Tuning an antibody against a Moraxella isomerase

The target is 5-carboxymethyl-2-hydroxymuconate isomerase from Moraxella. The site is a mostly helical surface with adjoining loops, carrying acidic, basic and nonpolar side chains.

Target sequence: MPQVIIELAPSVKASEQAVLTAVNQALDDSGVFRLSDIKSRLYRPEFCLVGDGTMPQGFVYVKVAIMAGRSDEIKANLAECVMTALKNLLSADNPDIQYGVEVVDLAGYLKG

Starting antibody Fv: VH: QVQLQQSGAELVRPGTSVKISCKASGYEFPDYRYGWVKQRPGHGLEWIGDIIPMDDYINYNEKFKGKATLTADTSSSTAYMQLSSLTSEDSAVYFCATSYKLGKYWGQGTTLTVSS VL: DIQMTQSSSSFSVSLGDRTTITCKASEDIIGFIAWFQQKPGNAPRLLISGAPQLSTGVPSRFSGSGSGKDYTLSITSLQTEDVATYYCQQRLGDPRTFGGGTKLEIK

Folding the sequences together gives this model.
Amino acid sequence: MPQVIIELAPSVKASEQAVLTAVNQALDDSGVFRLSDIKSRLYRPEFCLVGDGTMPQGFVYVKVAIMAGRSDEIKANLAECVMTALKNLLSADNPDIQYGVEVVDLAGYLKG
Amino acid sequence: QVQLQQSGAELVRPGTSVKISCKASGYEFPDYRYGWVKQRPGHGLEWIGDIIPMDDYINYNEKFKGKATLTADTSSSTAYMQLSSLTSEDSAVYFCATSYKLGKYWGQGTTLTVSS
Amino acid sequence: DIQMTQSSSSFSVSLGDRTTITCKASEDIIGFIAWFQQKPGNAPRLLISGAPQLSTGVPSRFSGSGSGKDYTLSITSLQTEDVATYYCQQRLGDPRTFGGGTKLEIK
């Protein structure tokens, strides 16, 4: 049951819906989930700072939290799928942004 | 090498059942989705349903509920589809596909002929 | 069910030409689409999913585009091996549904 948080720096040129679709499509294409089980949300923080402000300030961060029990190989593949989708979508309009994708196990998770 | 190998062609009578197998090799079988697709001339491709062996969840196209039953055997890395109460409308080629590697891998197809 | 419509059932095209195949969804599928190629006697082959990611081994002359309800598959510089039937599939709704197919033939 993937819970997905996307943080998109204010300066990144992107449609929020396009980013959400690309991430969910990549996770569905990984084949280990059903699309209907993927819950994604995107935030554009009002204020961000990279380092001391003198370097490029654009970034995207995606955290994918999944039920425990998947192998490290599966988690690495999930991160790669999301990373590839983000770069394909964003790199042309955003040549200087940084990308981060993290896949973690949910801890103490109860589904209702 | 990644492969999905389906069971061979079936010739069966109306009213019987058939079980088509789809054996996976070359990757972590239970983590991925196994989908089934029906193809008849004039009807295109129809998605029947899918199963993720690691989960307890099986998703059916409503059109095929009661007709198709999807199962999986992790010990043999094999997905199965049973078709029941067969009629001539069930005569088709049936494909299995895995979601592994973006759904790149499909079985070779199983031709089912339902004839009196 | 989300209906997928491929308005042309067949095209005749010349080698080296650019061709496009269109697919219309009955409702907005927000980019959850895939394109398949199928040759007689073979299983369908995935060409493109979603934000146009080519499947491994698919030539770069294939591309996908579109949004909302309207999607296209483009083939530039058509080759003889591209003679096939092409299907779109929506992956947003249950059941997943395919278009009726578009057959490409060589003039």

All structures and shifts in binding described here come from computation, not experiment. Numbering runs sequentially along each chain rather than following an antibody scheme. Antibody residues are marked heavy or light, and all others belong to the target.

1. What does heavy S99K do in CDR-H3, where the serine rests on Gly31 and hydrogen-bonds to its backbone? Prediction: The modelled interaction gets stronger, and the mutation enters the parent sequence. The lysine lies against Asp29 and forms a salt bridge with it, while heavy Leu102 shifts from Asp29 to Cys81 and Thr84. Pairing opposite charges probably helps, as may the repacking.

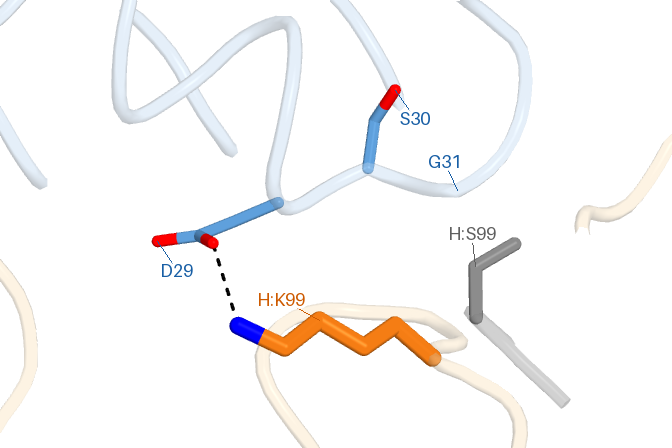
Heavy S99K near target Asp29, Ser30 and Gly31, with the old side chain gray, the new one orange and target residues blue. Throughout, dashed lines are the polar contacts of just the one model drawn; the text counts only contacts that most of the models share.

2. Heavy Tyr100 hydrogen-bonds to Glu73, so what follows from Y100W? Prediction: The mutation is predicted to be neutral, and the parent sequence stays. Tryptophan finds no lasting contact, and light Ser49 loses a hydrogen bond to Gln25. Neither lost bond seems to contribute much.

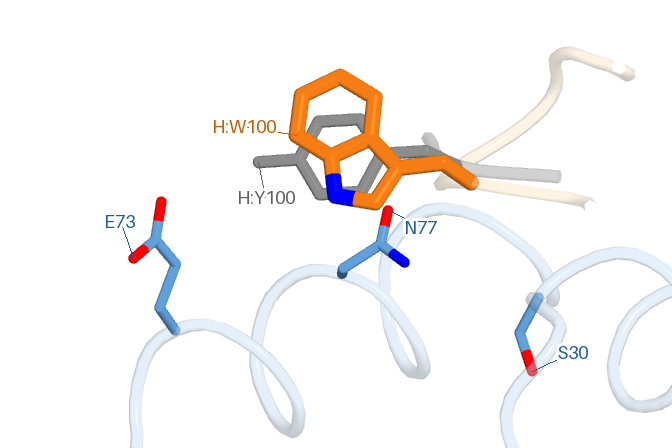
Heavy Y100W with target Ser30, Glu73 and Asn77.

3. How do heavy Y57N and light R91Q fare, replacing a tyrosine against Arg34 and an arginine salt-bridged to Asp29? Prediction: The design is more likely to bind, by the model, and both are kept. Heavy Asn57 stays against Arg34 and adds hydrogen bonds to it. Light Gln91 hydrogen-bonds to Gln25 as light Ser49 lets go of it. Better polar pairing may explain the gain, though neither mutation is tested alone.

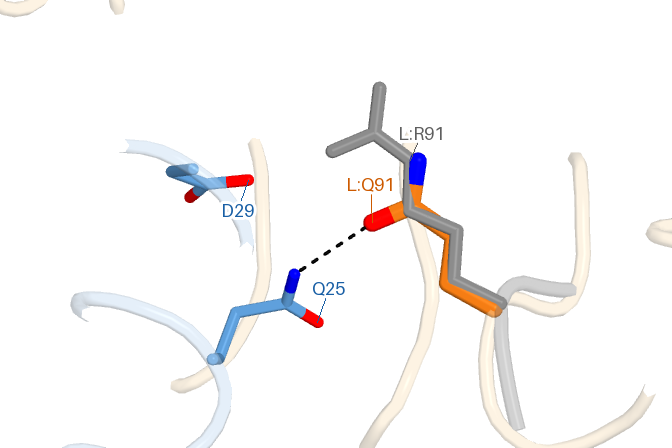
Light R91Q with target Gln25 and Asp29.

4. What about heavy Y100I with light G50T, where the tyrosine bonds to Glu73 and the glycine grazes Gln25? Prediction: The modelled interaction gets weaker, so both are dropped. Heavy Ile100 only brushes Asp29 and Ser30, while light Thr50 sits against Gln25. Losing the Glu73 bond is tolerated in round 2, so the cost may lie in fitting these branched side chains.

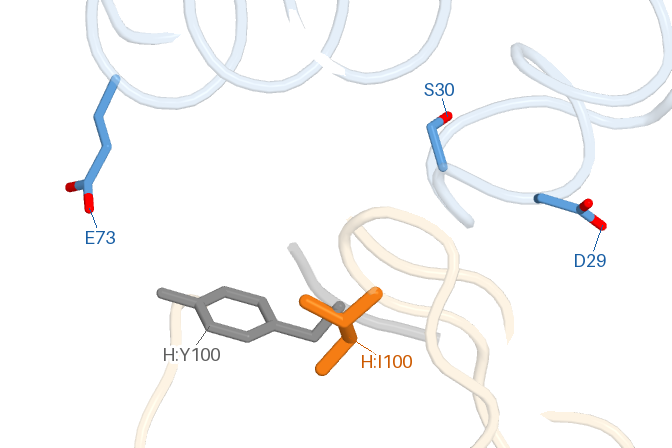
Heavy Y100I with target Asp29, Ser30 and Glu73.

5. Heavy Asn59 leans on Arg34, and light Phe32 nestles among Thr21, Asn24, Gln25 and Leu35. What do heavy N59E and light F32R do? Prediction: The pair is predicted to be strongly deleterious and is discarded. Heavy Glu59 still touches Arg34. Light Arg32 bonds to Gln25 and Asp28 but gives up the ring's other contacts, and hydrogen bonds elsewhere to Thr21, Asp29 and Arg34 disappear. New salt bridges, including one from light Asp94 to Arg34, apparently cannot make up for these losses.

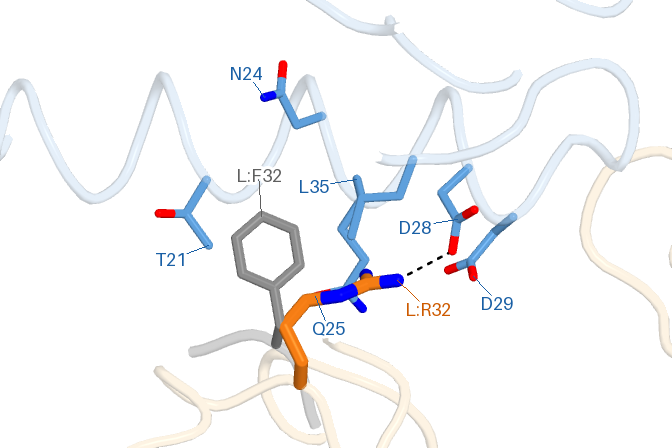
Light F32R with target Thr21, Asn24, Gln25, Asp28, Asp29 and Leu35.

6. What comes of heavy N57D and heavy G103N, given that the asparagine hydrogen-bonds to Arg34 and the glycine has no stable partner? Prediction: The modelled interaction strengthens, and both join the parent sequence. Heavy Asp57 forms a salt bridge with Arg34, despite the like charge of nearby Asp37. Heavy Asn103 just reaches Asp29, and heavy Lys101 gains a salt bridge to Glu80. The new charge pairs plausibly outweigh a backbone hydrogen bond lost between heavy Asp50 and Arg34, but the credit cannot be divided.

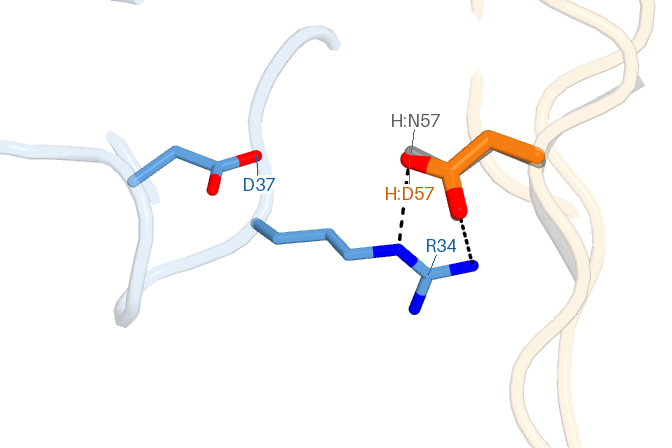
Heavy N57D with target Arg34 and Asp37.

7. Light Gly31 skims Thr21 and Gln25, and light Gly50 skims Gln25. What happens with light G31K and G50D? Prediction: By the model, binding is less likely, and neither is retained. Both new residues make backbone hydrogen bonds with Gln25, but light Ile30 and light Ser49 lose their bonds to Thr21 and Asp29. Light Asp50 also lands near Asp28 and Asp29, which probably repel it.

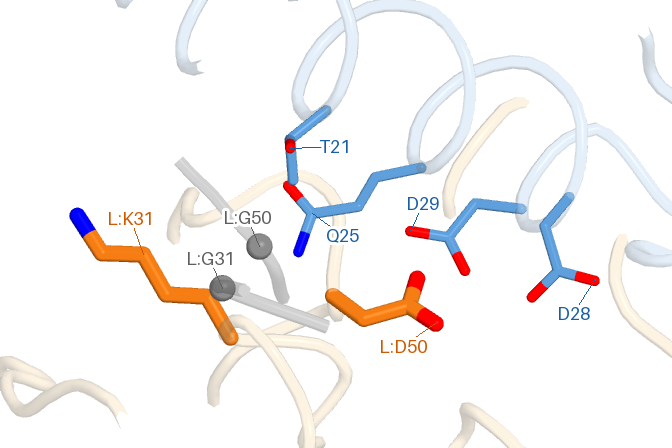
Light G50D and G31K with target Thr21, Gln25, Asp28 and Asp29.

8. How does heavy K101L play out, when the lysine contacts Asn77 and pairs with Glu80? Prediction: The mutation is predicted to be deleterious, so lysine stays. Leucine preserves the Asn77 contact but cannot form the salt bridge, suggesting that the charge is what matters here.

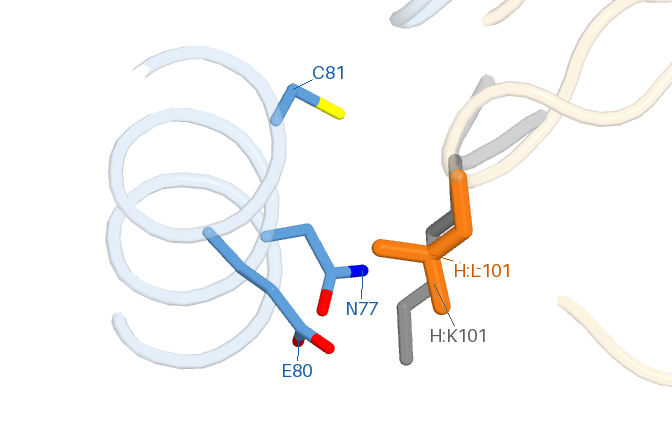
Heavy K101L with target Asn77, Glu80 and Cys81.

9. Heavy Tyr32 covers Gly31 and Val32, while heavy Lys99 now bridges Asp28 and Asp29. What do heavy Y32W and K99E bring? Prediction: The modelled interaction gets much weaker, and the parent sequence stands. The tryptophan adds contact with Ser30. The glutamate still touches Asp29, but the lysine's salt bridges vanish, as does the one between heavy Lys101 and Glu80. Placing an acid beside two aspartates is the likeliest cause, although the tryptophan may contribute.

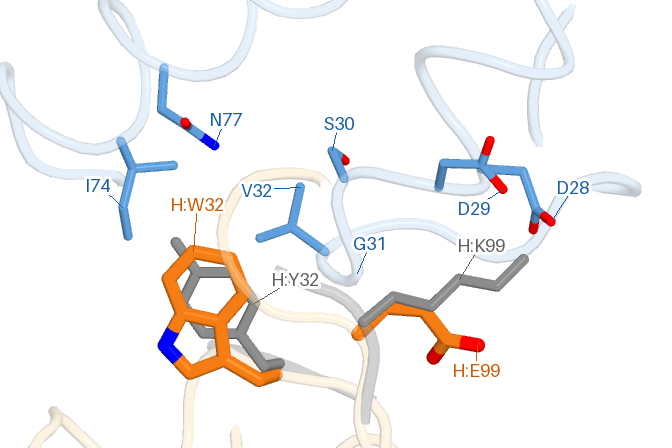
Heavy Y32W and K99E with target Asp28, Asp29, Ser30, Gly31, Val32, Ile74 and Asn77.

10. What does light G50E do alone, replacing the glycine that grazes Gln25? Prediction: This design is less likely to bind, by the model, and is set aside. The glutamate settles against Thr21, and heavy Tyr32 picks up Ser30. These added contacts do not explain the decline, though the position may simply suit glycine.

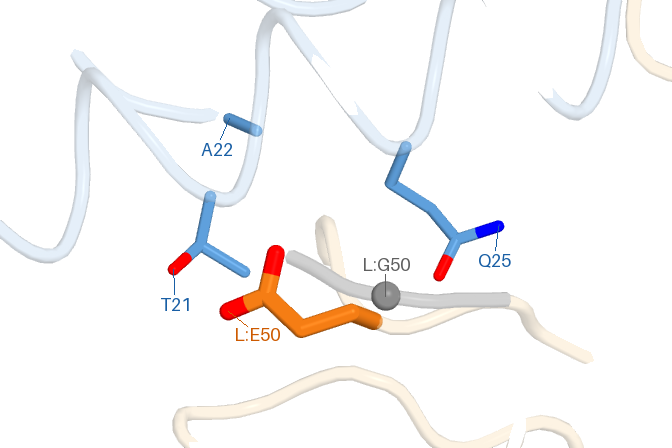
Light G50E with target Thr21, Ala22 and Gln25.

11. What if light F32I and G50Y replace the ring against Thr21, Asn24, Gln25 and Leu35 and the glycine beside Gln25? Prediction: Modelled binding weakens sharply, and both are dropped. Light Tyr50 lies on Gln25, but light Ile32 has no persistent contact, and light-chain hydrogen bonds to Thr21 and Asp29 go. As in round 5, losing the phenylalanine is a likely cause.

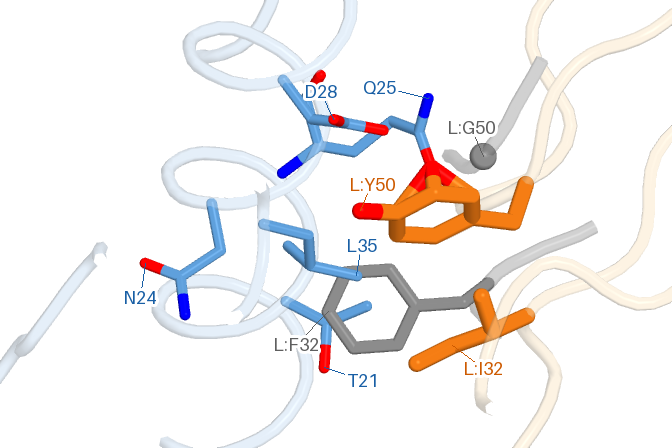
Light F32I and G50Y with target Thr21, Asn24, Gln25, Asp28 and Leu35.

12. Heavy Tyr100 now only brushes Asp29, Ser30, Glu73 and Asn77, and light Ala51 just reaches Leu89. How do heavy Y100G and light A51V fare? Prediction: Together they are predicted to be deleterious and are not kept. The glycine forms a backbone-to-backbone hydrogen bond with Asp29, while the valine still hardly meets Leu89. Despite gains elsewhere, heavy Leu102 loses its own Asp29 bond and its Ala26 contact, so a more flexible CDR-H3 may be settling less favorably.

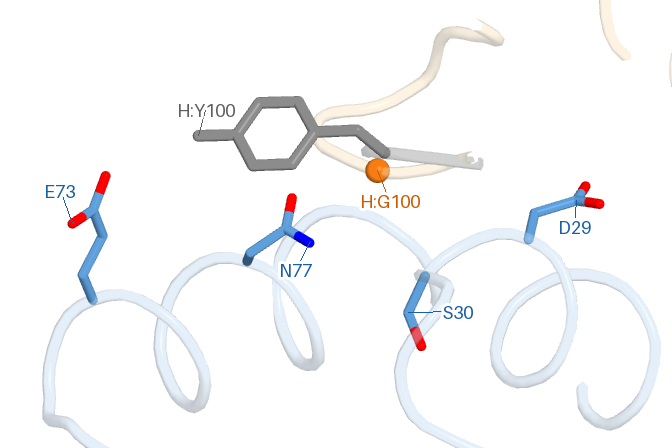
Heavy Y100G with target Asp29, Ser30, Glu73 and Asn77.

13. What results from heavy N59E with light I30Y, where the asparagine touches Arg34 and the isoleucine has a backbone hydrogen bond to Thr21? Prediction: The modelled interaction is about unchanged, leaving the parent sequence in place. Both contacts survive, and a backbone bond need not depend on the side chain. The result also points toward light F32R as the main problem in round 5.

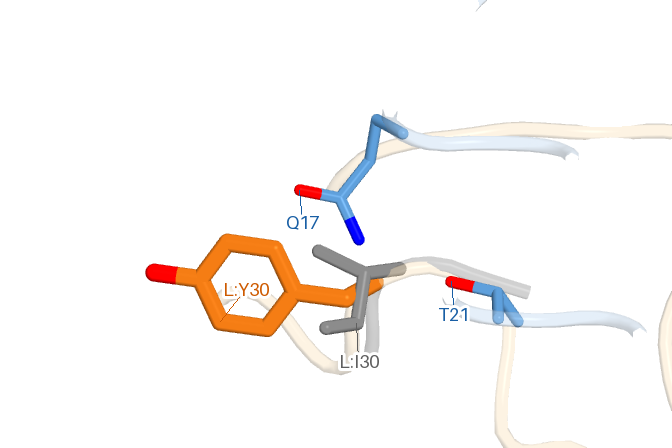
Light I30Y with target Gln17 and Thr21.

14. What about heavy Y32I and K99F, replacing the tyrosine on Gly31 and Val32 and the lysine paired with Asp28 and Asp29? Prediction: The model makes binding less likely, so neither carries forward. The isoleucine makes only glancing contacts. The phenylalanine rests on Asp29 without salt bridges, and heavy Lys101 leaves Asn77 and Glu80. Lost charge pairing and looser packing could both contribute.

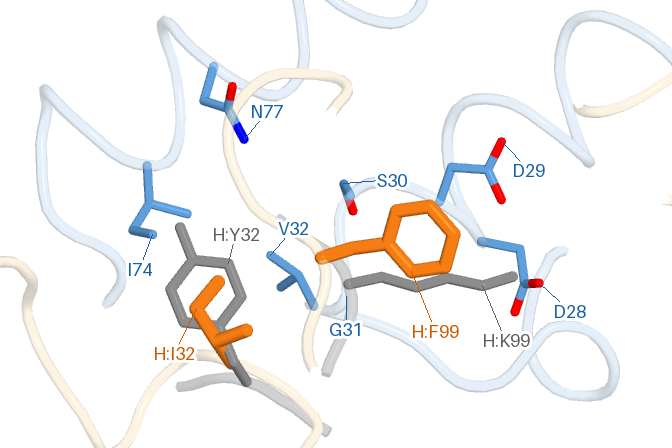
Heavy K99F and Y32I with target Asp28, Asp29, Ser30, Gly31, Val32, Ile74 and Asn77.

15. In CDR-L2, light Gln53 hydrogen-bonds to Asn88. What does Q53L do? Prediction: The mutation is predicted to be beneficial and enters the parent sequence. Leucine lies against Thr84 and Asn88. Covering this helical surface may be worth more than a hydrogen bond that competes with water.

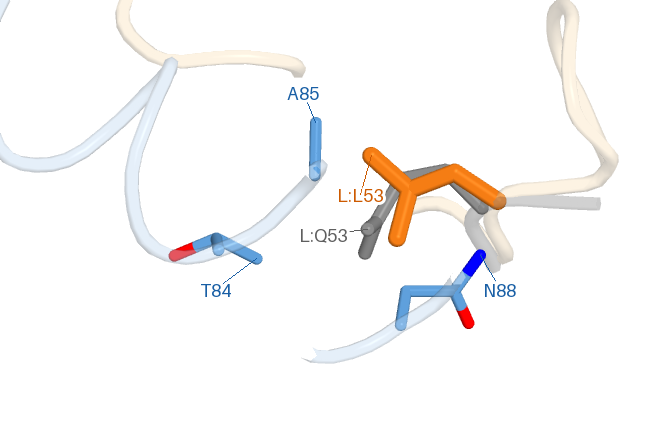
Light Q53L with target Thr84, Ala85 and Asn88.

16. In CDR-H2, heavy Asp50 forms a salt bridge with Arg34. What follows from D50Y? Prediction: The modelled interaction gets weaker, and aspartate stays. Tyrosine offers Arg34 a hydrogen bond instead. Heavy Asp55 gains a salt bridge to Arg70, but heavy Asp57 loses its backbone bond to Arg34 and heavy Lys101 parts from Glu80. A compact acid seems to suit Arg34 better than a bulky neutral ring.

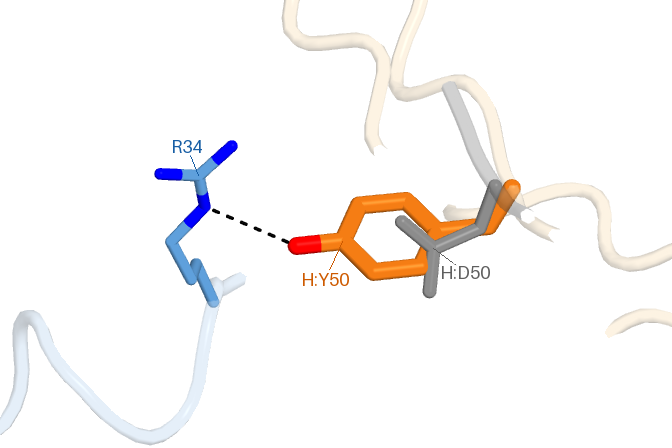
Heavy D50Y with target Arg34.

The best design emerges from round 15 and carries heavy Y57D, S99K and G103N with light Q53L and R91Q. By the model, it is far more likely to bind than the starting antibody, and its interface is predicted with confidence.

Final sequence: VH: QVQLQQSGAELVRPGTSVKISCKASGYEFPDYRYGWVKQRPGHGLEWIGDIIPMDDDINYNEKFKGKATLTADTSSSTAYMQLSSLTSEDSAVYFCATKYKLNKYWGQGTTLTVSS VL: DIQMTQSSSSFSVSLGDRTTITCKASEDIIGFIAWFQQKPGNAPRLLISGAPLLSTGVPSRFSGSGSGKDYTLSITSLQTEDVATYYCQQQLGDPRTFGGGTKLEIK

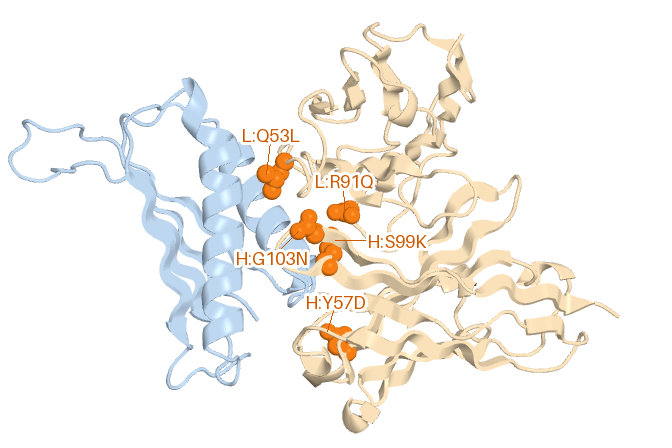
The final complex, with the target pale blue, the antibody pale orange and side chains that differ from the start as orange spheres.

The predictions favor a binder that matches this target's charges patch by patch. The acidic Asp28 and Asp29 are met by heavy Lys99, with heavy Arg33 and light Arg96 also pairing with Asp28, while Glu80 takes heavy Lys101. The basic residues call for acids: heavy Asp50 and Asp57 at Arg34, and heavy Asp31 at Arg70.

Around those pairs, the predictions favor an aromatic ring at light 32 against Thr21, Asn24, Gln25 and Leu35, and a nonpolar leucine at light 53 against Thr84 and Asn88. Heavy Tyr32 and Leu102 supply further packing, and light Gln91 gives Gln25 a polar partner. Designs fare worse in the model when they remove the positive charge at heavy 99 or 101, the acid at heavy 50 or the ring at light 32. Every design that replaces light Gly50 also declines, although only glutamate is tested there alone.